# Fitting a nanobody to an FeS cluster biogenesis protein

This site asks a binder to cover nonpolar side chains while also satisfying exposed backbone groups and the charged residues scattered among them. It spans strands, loops and a little helix on an FeS cluster biogenesis domain-containing protein from Bacteroidota. Nothing here is measured in the laboratory: all structures and effects on binding are computed.

Target sequence: MVTPIKITAKALEEIKNIMATKNIPVEYSLRIGVKGGGCGGVSYALGFDLTKEGDQGYEIEGLAVLIEKKHVMFLMGMQVDFHESNEAKGFVFTNPDLPKRHDNQ

Starting nanobody: QVQLVESGGGLVQAGGSLRLSCAASGFTAILYIMAWFRRAPGKEREFVAAINWNDGSTYYTDSVKGRFTISRDHAKNTVSLQMNSLRPEDTAVYYCARLDFTSTVIRESWFDYWGQGTRVTVSA

Predicted structure:
Amino acid sequence: MVTPIKITAKALEEIKNIMATKNIPVEYSLRIGVKGGGCGGVSYALGFDLTKEGDQGYEIEGLAVLIEKKHVMFLMGMQVDFHESNEAKGFVFTNPDLPKRHDNQ
Amino acid sequence: QVQLVESGGGLVQAGGSLRLSCAASGFTAILYIMAWFRRAPGKEREFVAAINWNDGSTYYTDSVKGRFTISRDHAKNTVSLQMNSLRPEDTAVYYCARLDFTSTVIRESWFDYWGQGTRVTVSA
Repeated sequence: MVTPIKITAKALEEIKNIMATKNIPVEYSLRIGVKGGGCGGVSYALGFDLTKEGDQGYEIEGLAVLIEKKHVMFLMGMQVDFHESNEAKGFVFTNPDLPKRHDNQ
Repeated sequence: QVQLVESGGGLVQAGGSLRLSCAASGFTAILYIMAWFRRAPGKEREFVAAINWNDGSTYYTDSVKGRFTISRDHAKNTVSLQMNSLRPEDTAVYYCARLDFTSTVIRESWFDYWGQGTRVTVSA
């Protein structure tokens, strides 16, 4: 099965750390999803959930992953990474194939 | 250090309203959920409401739906709980908490940062 999204080594490490330290039950899978889709566009989500109707299952870097079938098109080609700085930390969704905008000053 | 400080608790008569606030300081998470939990005397702490900071999606336990509203203020870095039509069974210490990932399933044990709590007493 073709996987719609990639997970960087940094994000994978953090996901595994969360699973271990928070005692995520073994029957839970990593959920990658989208929310919104109105005039303001979509927001991404990353969490842990049980399977529900309408999900498609994947194995990505050894993780059981759930994505609602209706969300797959919005995730194709995206990448989950992990950002950490003194000001902010957390998972980020990026599209590594899109050229960066150059509004250089 | 992340710190969460609740305010707005007090004594109110049944049918009344109260607004709780939670001010956050310290580093900001990129994808996170803010939530309210409560502990009634002699009971275990239970989930009340949550909001996804990024997209504003909200979640409520059944007993508060239609009466409580969770909201966020990005400029003030606060989350609030508007509690309307209060009942004596809403009497509890209310805690603000933060989860540094998102989920549609909310588990109390997943939250790393907790406030000290603010007491709400609803008299008959």

Numbering runs sequentially along each chain, without an antibody scheme. The nanobody begins with its CDR1 loop against the target's Glu87–Phe93 stretch, CDR2 beside target Lys35, and CDR3 reaching from target Lys22 to the strand around target Leu46. Each step modifies the running best.

## Around the target's lysines

What does D112W do in CDR3? It is predicted to weaken binding. Binder Asp112 forms a salt bridge with target Lys22, which a bulky, uncharged tryptophan cannot replace. That loss is a plausible cause, though the variant cannot be placed reliably on the target.

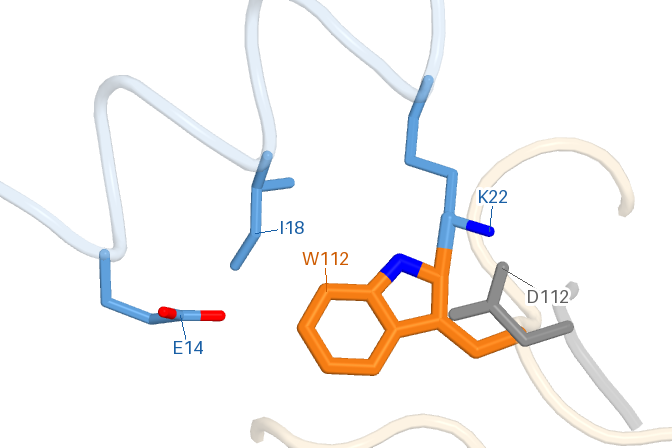
D112W near target Glu14, Ile18 and Lys22, with the old side chain gray, the new one orange and target residues blue. Dashes in these pictures mark polar contacts in a single prediction; a bond that most other predictions lack is treated as absent in the text.

How do S57D in CDR2 and Y113L in CDR3 fare together? The pair is predicted to be neutral and is not kept. Binder Asp57 turns a faint contact with target Lys35 into a salt bridge, while position 113 loses its slight touch on target Lys89. CDR1 also gives up backbone hydrogen bonds, so gains and losses may cancel.

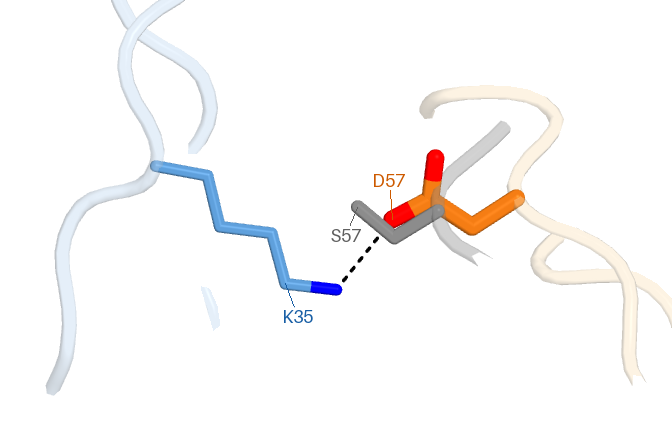
S57D beside target Lys35.

What follows from I30Y in CDR1? Predicted affinity is higher, and this becomes the running best. Tyrosine keeps isoleucine's contacts with target His83, Lys89, Gly90 and Val92, reaches target Ala88, and hydrogen-bonds to His83. In this pose, the larger ring may cover the target loop more fully.

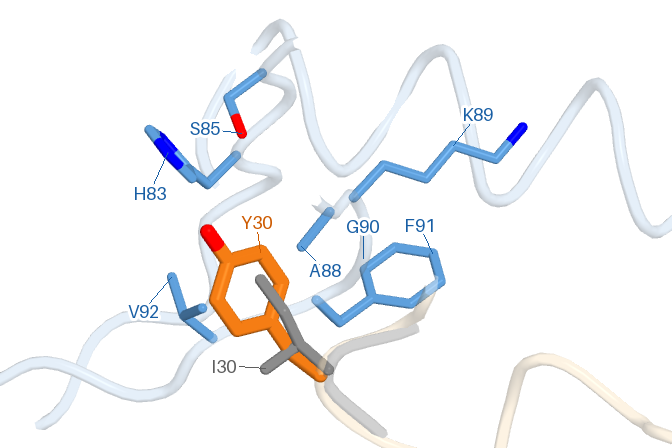
I30Y among target His83, Ala88, Lys89, Gly90 and Val92.

## Beside the target's loops

Does V105M in CDR3 make a difference? The predicted effect is negative. Valine only grazes target Tyr28, Phe48 and Asp49, whereas methionine rests against Tyr28. Binder Phe27 and Phe101 each lose some packing, and the added nonpolar contact apparently does not pay.

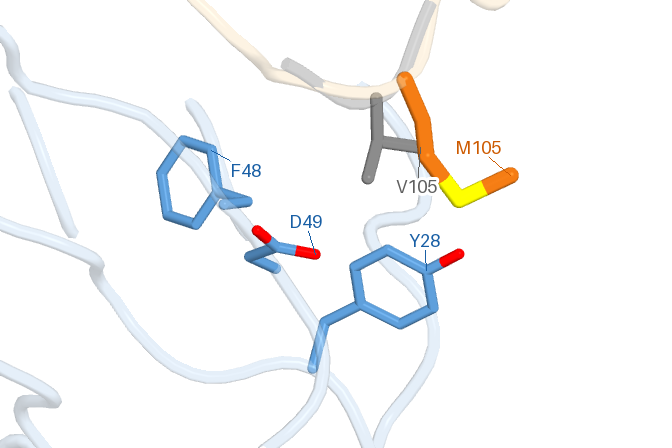
V105M near target Tyr28, Phe48 and Asp49.

What about V105D at the same position? It scores above the running best and is carried forward. Aspartate both lies against target Tyr28 and hydrogen-bonds to it. Since methionine also supplies packing, the polar bond is the likelier source of the gain.

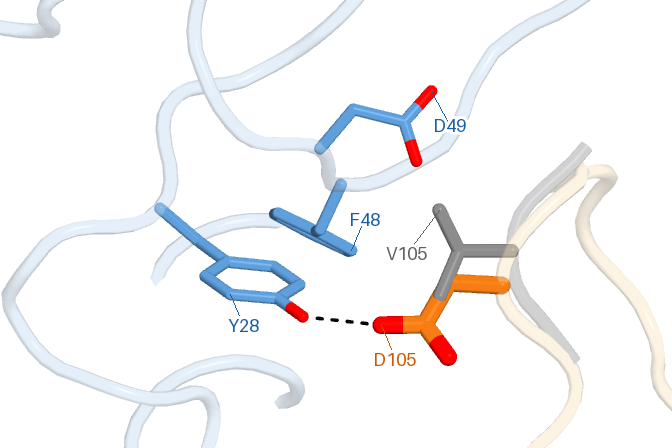
V105D with target Tyr28, Phe48 and Asp49.

How does CDR1 take T28R? Predicted affinity is about the same, so threonine stays. Either residue touches target Ala88 and bonds, backbone to backbone, with target Glu87 and Lys89. This position seems to work mainly through its main chain, although binder Tyr30 loses a backbone bond in the variant.

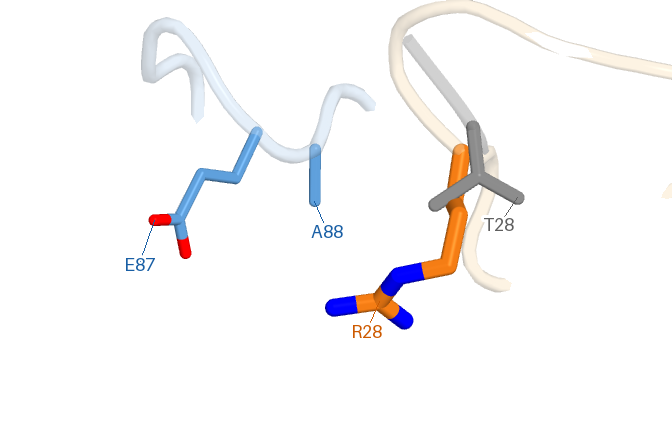
T28R beside target Glu87 and Ala88.

What comes of R107L in CDR3? The substitution is predicted to be deleterious. Arginine lies against target Pro25 and hydrogen-bonds to target Tyr28, while the shorter, nonpolar leucine finds no lasting contact. New contacts from binder Thr102 and Trp110 apparently fail to compensate.

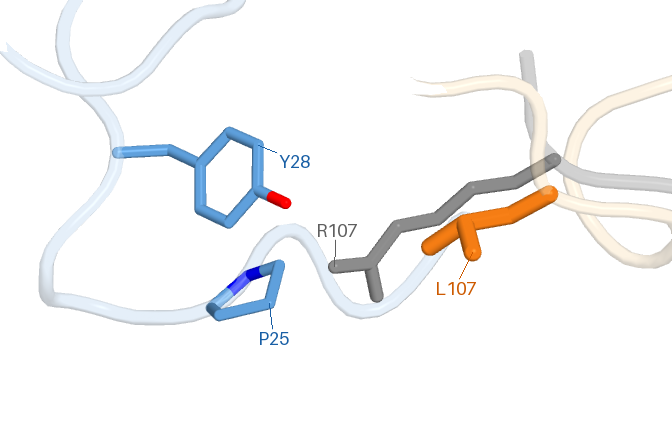
R107L near target Pro25 and Tyr28.

What happens when W110Y swaps one CDR3 aromatic for another? Predicted affinity is far lower. Binder Trp110 presses against target Lys22 and Ile24, and its backbone hydrogen-bonds to that lysine. The smaller ring may cover this patch poorly, but the variant has no dependable pose in which to check.

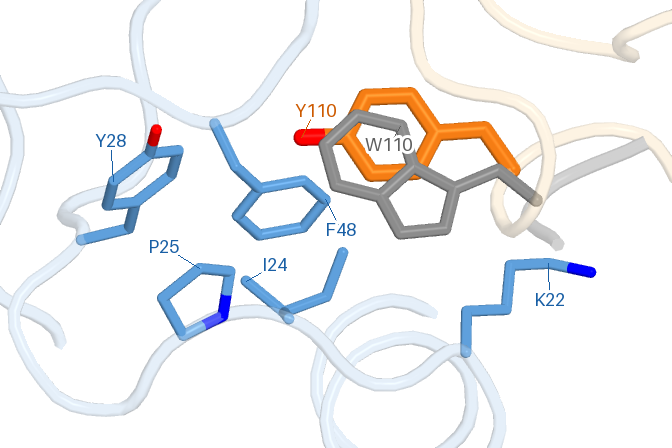
W110Y among target Lys22, Ile24, Pro25, Tyr28 and Phe48.

## Along the strands and their borders

Where does Y30H leave the design? It scores about level with the running best, which keeps tyrosine. The binder shifts, and histidine sits against target Gly90 and Phe91, bonding to the latter's backbone. Tyrosine's broader packing is gone, but a new backbone bond from binder Gly26 to target Lys89 may help offset it.

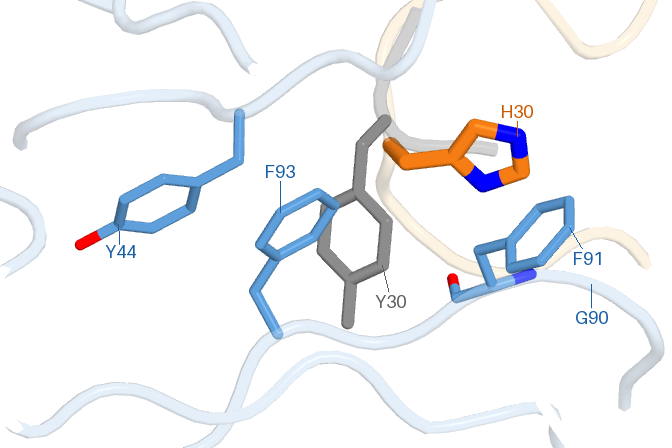
Y30H near target Tyr44, Gly90, Phe91 and Phe93, with the old binder laid onto the new pose.

How does CDR3 respond to T102F? Binding is predicted to weaken. Threonine's hydroxyl bonds to the backbone of target Leu46. Phenylalanine still pairs with that strand through its main chain and adds packing against target Ala45, so the missing hydroxyl is the likely cost.

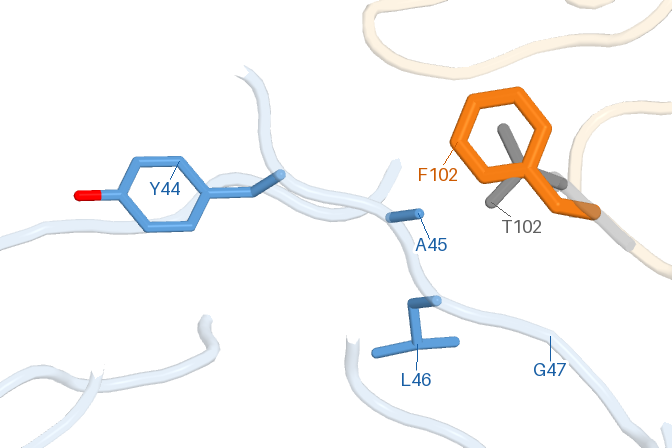
T102F along target Tyr44, Ala45, Leu46 and Gly47.

What if Y30N puts a small amide in CDR1? The predicted effect is neutral, and tyrosine again stays. Asparagine holds no steady contact, but the pose moves and binder Gln1 and Gly26 form backbone bonds with target Asn86 and Lys89, respectively. Tyrosine's packing therefore seems to be just one way of seating this loop.

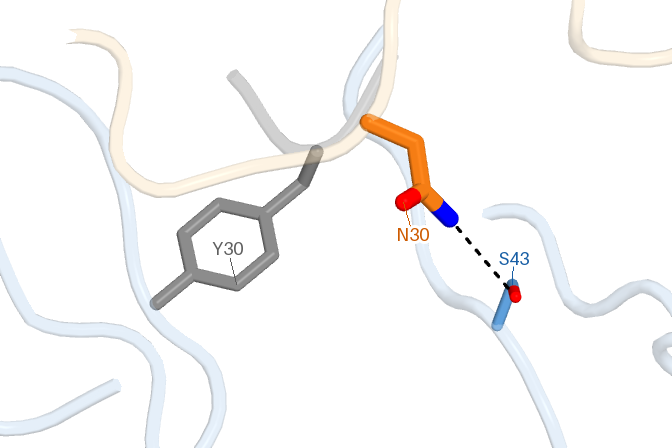
Y30N with target Ser43, the old binder superimposed on the new pose.

What do F101W and T104S do together in CDR3? This step is predicted to strengthen binding, and both are carried forward. Tryptophan retains phenylalanine's contacts with target Ile18 and Phe48, leaves target Lys22, and adds target Ile24, Gly47 and Phe91. Position 104 only brushes target Asp49 before and after. Fuller coverage of the nonpolar patch is a plausible reason, but neither substitution is tested alone.

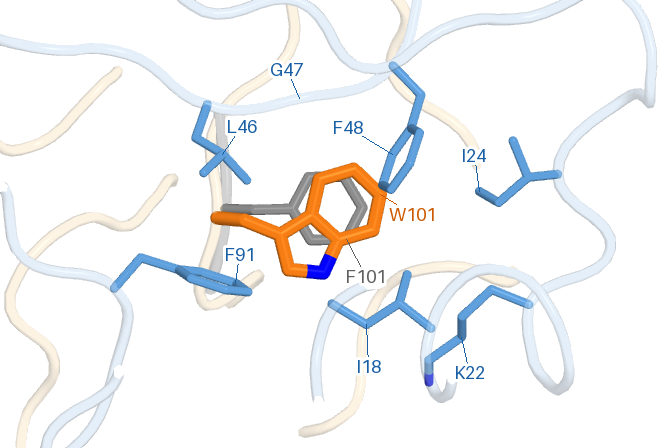
F101W among target Ile18, Ile24, Gly47, Phe48 and Phe91.

Does F27V in CDR1 change the picture? It is predicted to be beneficial and joins the running best. Phenylalanine leans on target Glu87 and Lys89, whereas valine meets target Ala88 and Lys89. A compact side chain may fit this loop more comfortably, though so small a change in contacts leaves the cause uncertain.

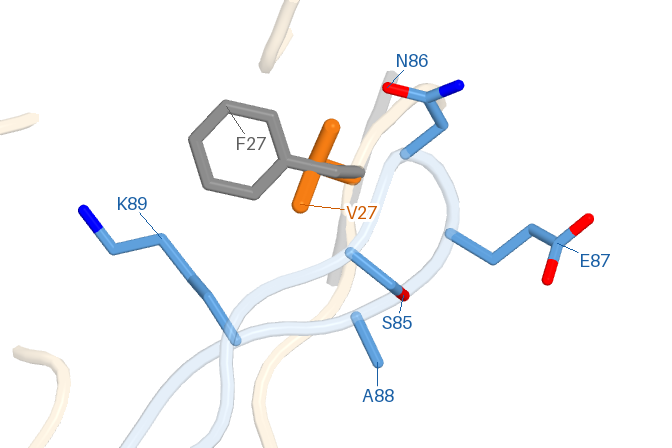
F27V beside the target loop from Ser85 to Lys89.

How does T102M compare? It scores below the running best. Methionine preserves the packing against target Ala45 and the main-chain bond to target Leu46 but, like phenylalanine, loses the side-chain hydrogen bond. Binder Trp101 also slips off target Gly47, which may add to the cost.

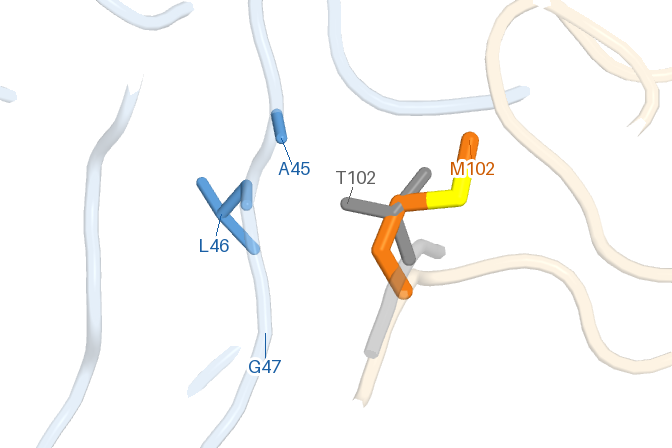
T102M along target Ala45, Leu46 and Gly47.

What does L31Q bring to CDR1? Its predicted effect is negative. Leucine nestles against target Phe91 and Phe93, and glutamine trades this for a hydrogen bond to the backbone of target Leu46. Binder Trp101 also loses contact with Phe91. Although CDR3 gains polar bonds, covering the aromatic rings appears to matter more.

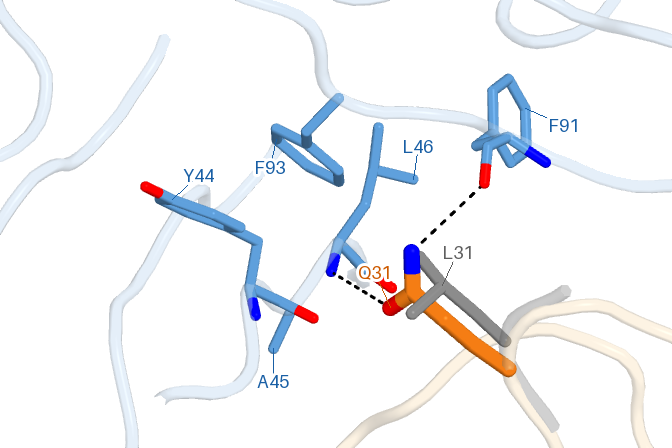
L31Q near target Leu46, Phe91 and Phe93.

And T102V, which replaces a hydroxyl with a methyl group? Predicted affinity is lower. Valine has nearly threonine's shape, touches target Ala45 and pairs with the strand, yet its side chain cannot bond to target Leu46. Binder Trp101 loses target Phe91 as well, but the loss common to all three replacements points to the hydroxyl.

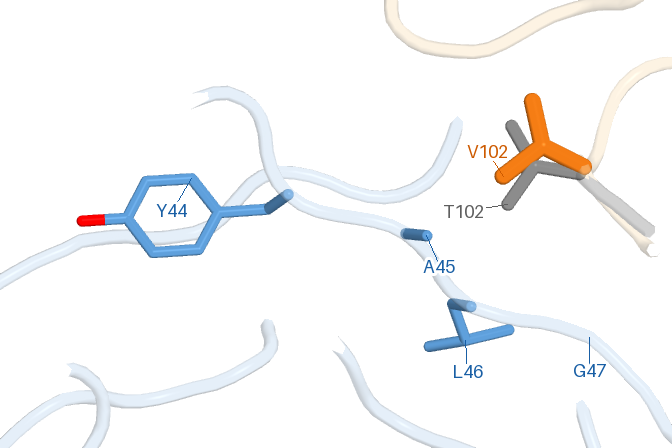
T102V beside target Tyr44, Ala45, Leu46 and Gly47.

What is the effect of W101D in CDR3? It is predicted to weaken binding greatly. Of tryptophan's contacts with target Ile18, Ile24, Gly47, Phe48 and Phe91, only the last survives. A small carboxylate probably leaves the patch underfilled and is costly to strip of water.

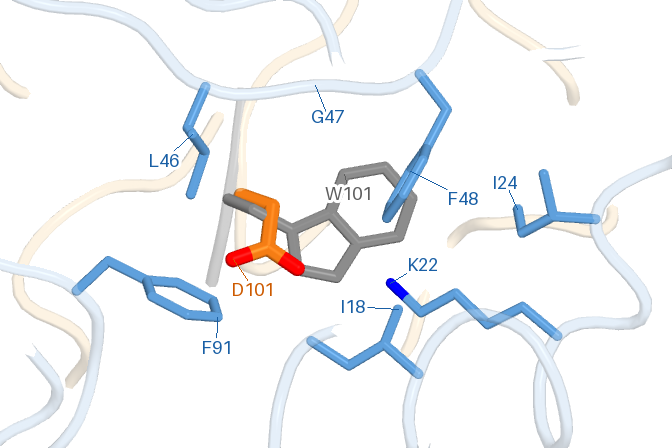
W101D among target Ile18, Ile24, Gly47, Phe48 and Phe91.

How does D55S play out in CDR2? Predicted binding is essentially unchanged, and aspartate stays. Both side chains rest against target Lys35 without a salt bridge, suggesting that the charge here contributes little.

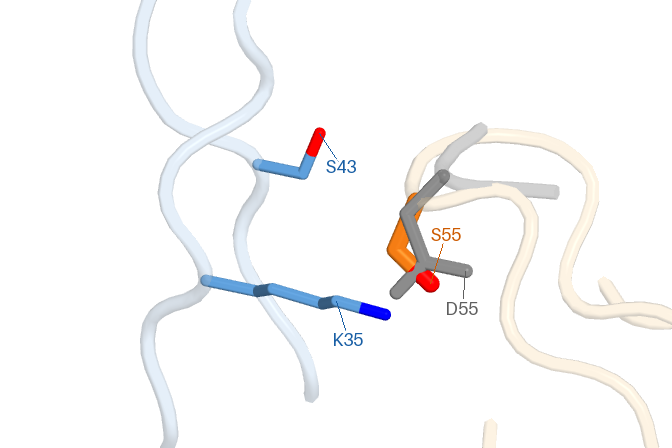
D55S near target Lys35 and Ser43.

## The whole interface

The best design carries F27V, I30Y, F101W, T104S and V105D. It scores far above the start, and its interface is predicted with moderate confidence.

Final sequence: QVQLVESGGGLVQAGGSLRLSCAASGVTAYLYIMAWFRRAPGKEREFVAAINWNDGSTYYTDSVKGRFTISRDHAKNTVSLQMNSLRPEDTAVYYCARLDWTSSDIRESWFDYWGQGTRVTVSA

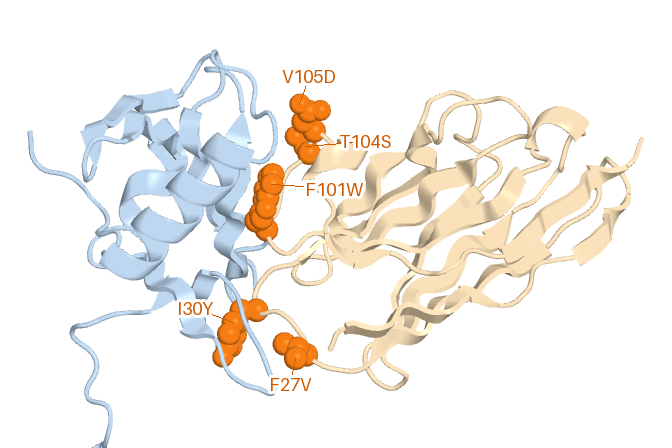
The final complex, with the target pale blue, the binder pale orange and side chains that differ from the start as orange spheres.

The predictions favor a CDR3 built around large aromatics: binder Trp101 over the target patch of Ile18, Ile24, Phe48 and Phe91, and binder Trp110 against target Lys22 and Ile24. Around these they favor specific polar partners, with binder Thr102 offering its hydroxyl to the backbone of target Leu46, binder Asp105 and Arg107 bonding to target Tyr28, and binder Asp112 pairing with target Lys22.

In CDR1 they favor a nonpolar Leu31 on target Phe91 and Phe93, a compact Val27, and backbone bonding to the target loop around Lys89. Tyrosine is preferred to isoleucine at binder position 30, though histidine and asparagine do about as well in shifted poses. Binder positions 28 and 55 tolerate the alternatives tried. The predictions argue against shrinking either tryptophan, putting an acid at 101 or an amide at 31, and exchanging CDR3's polar partners for hydrophobic side chains.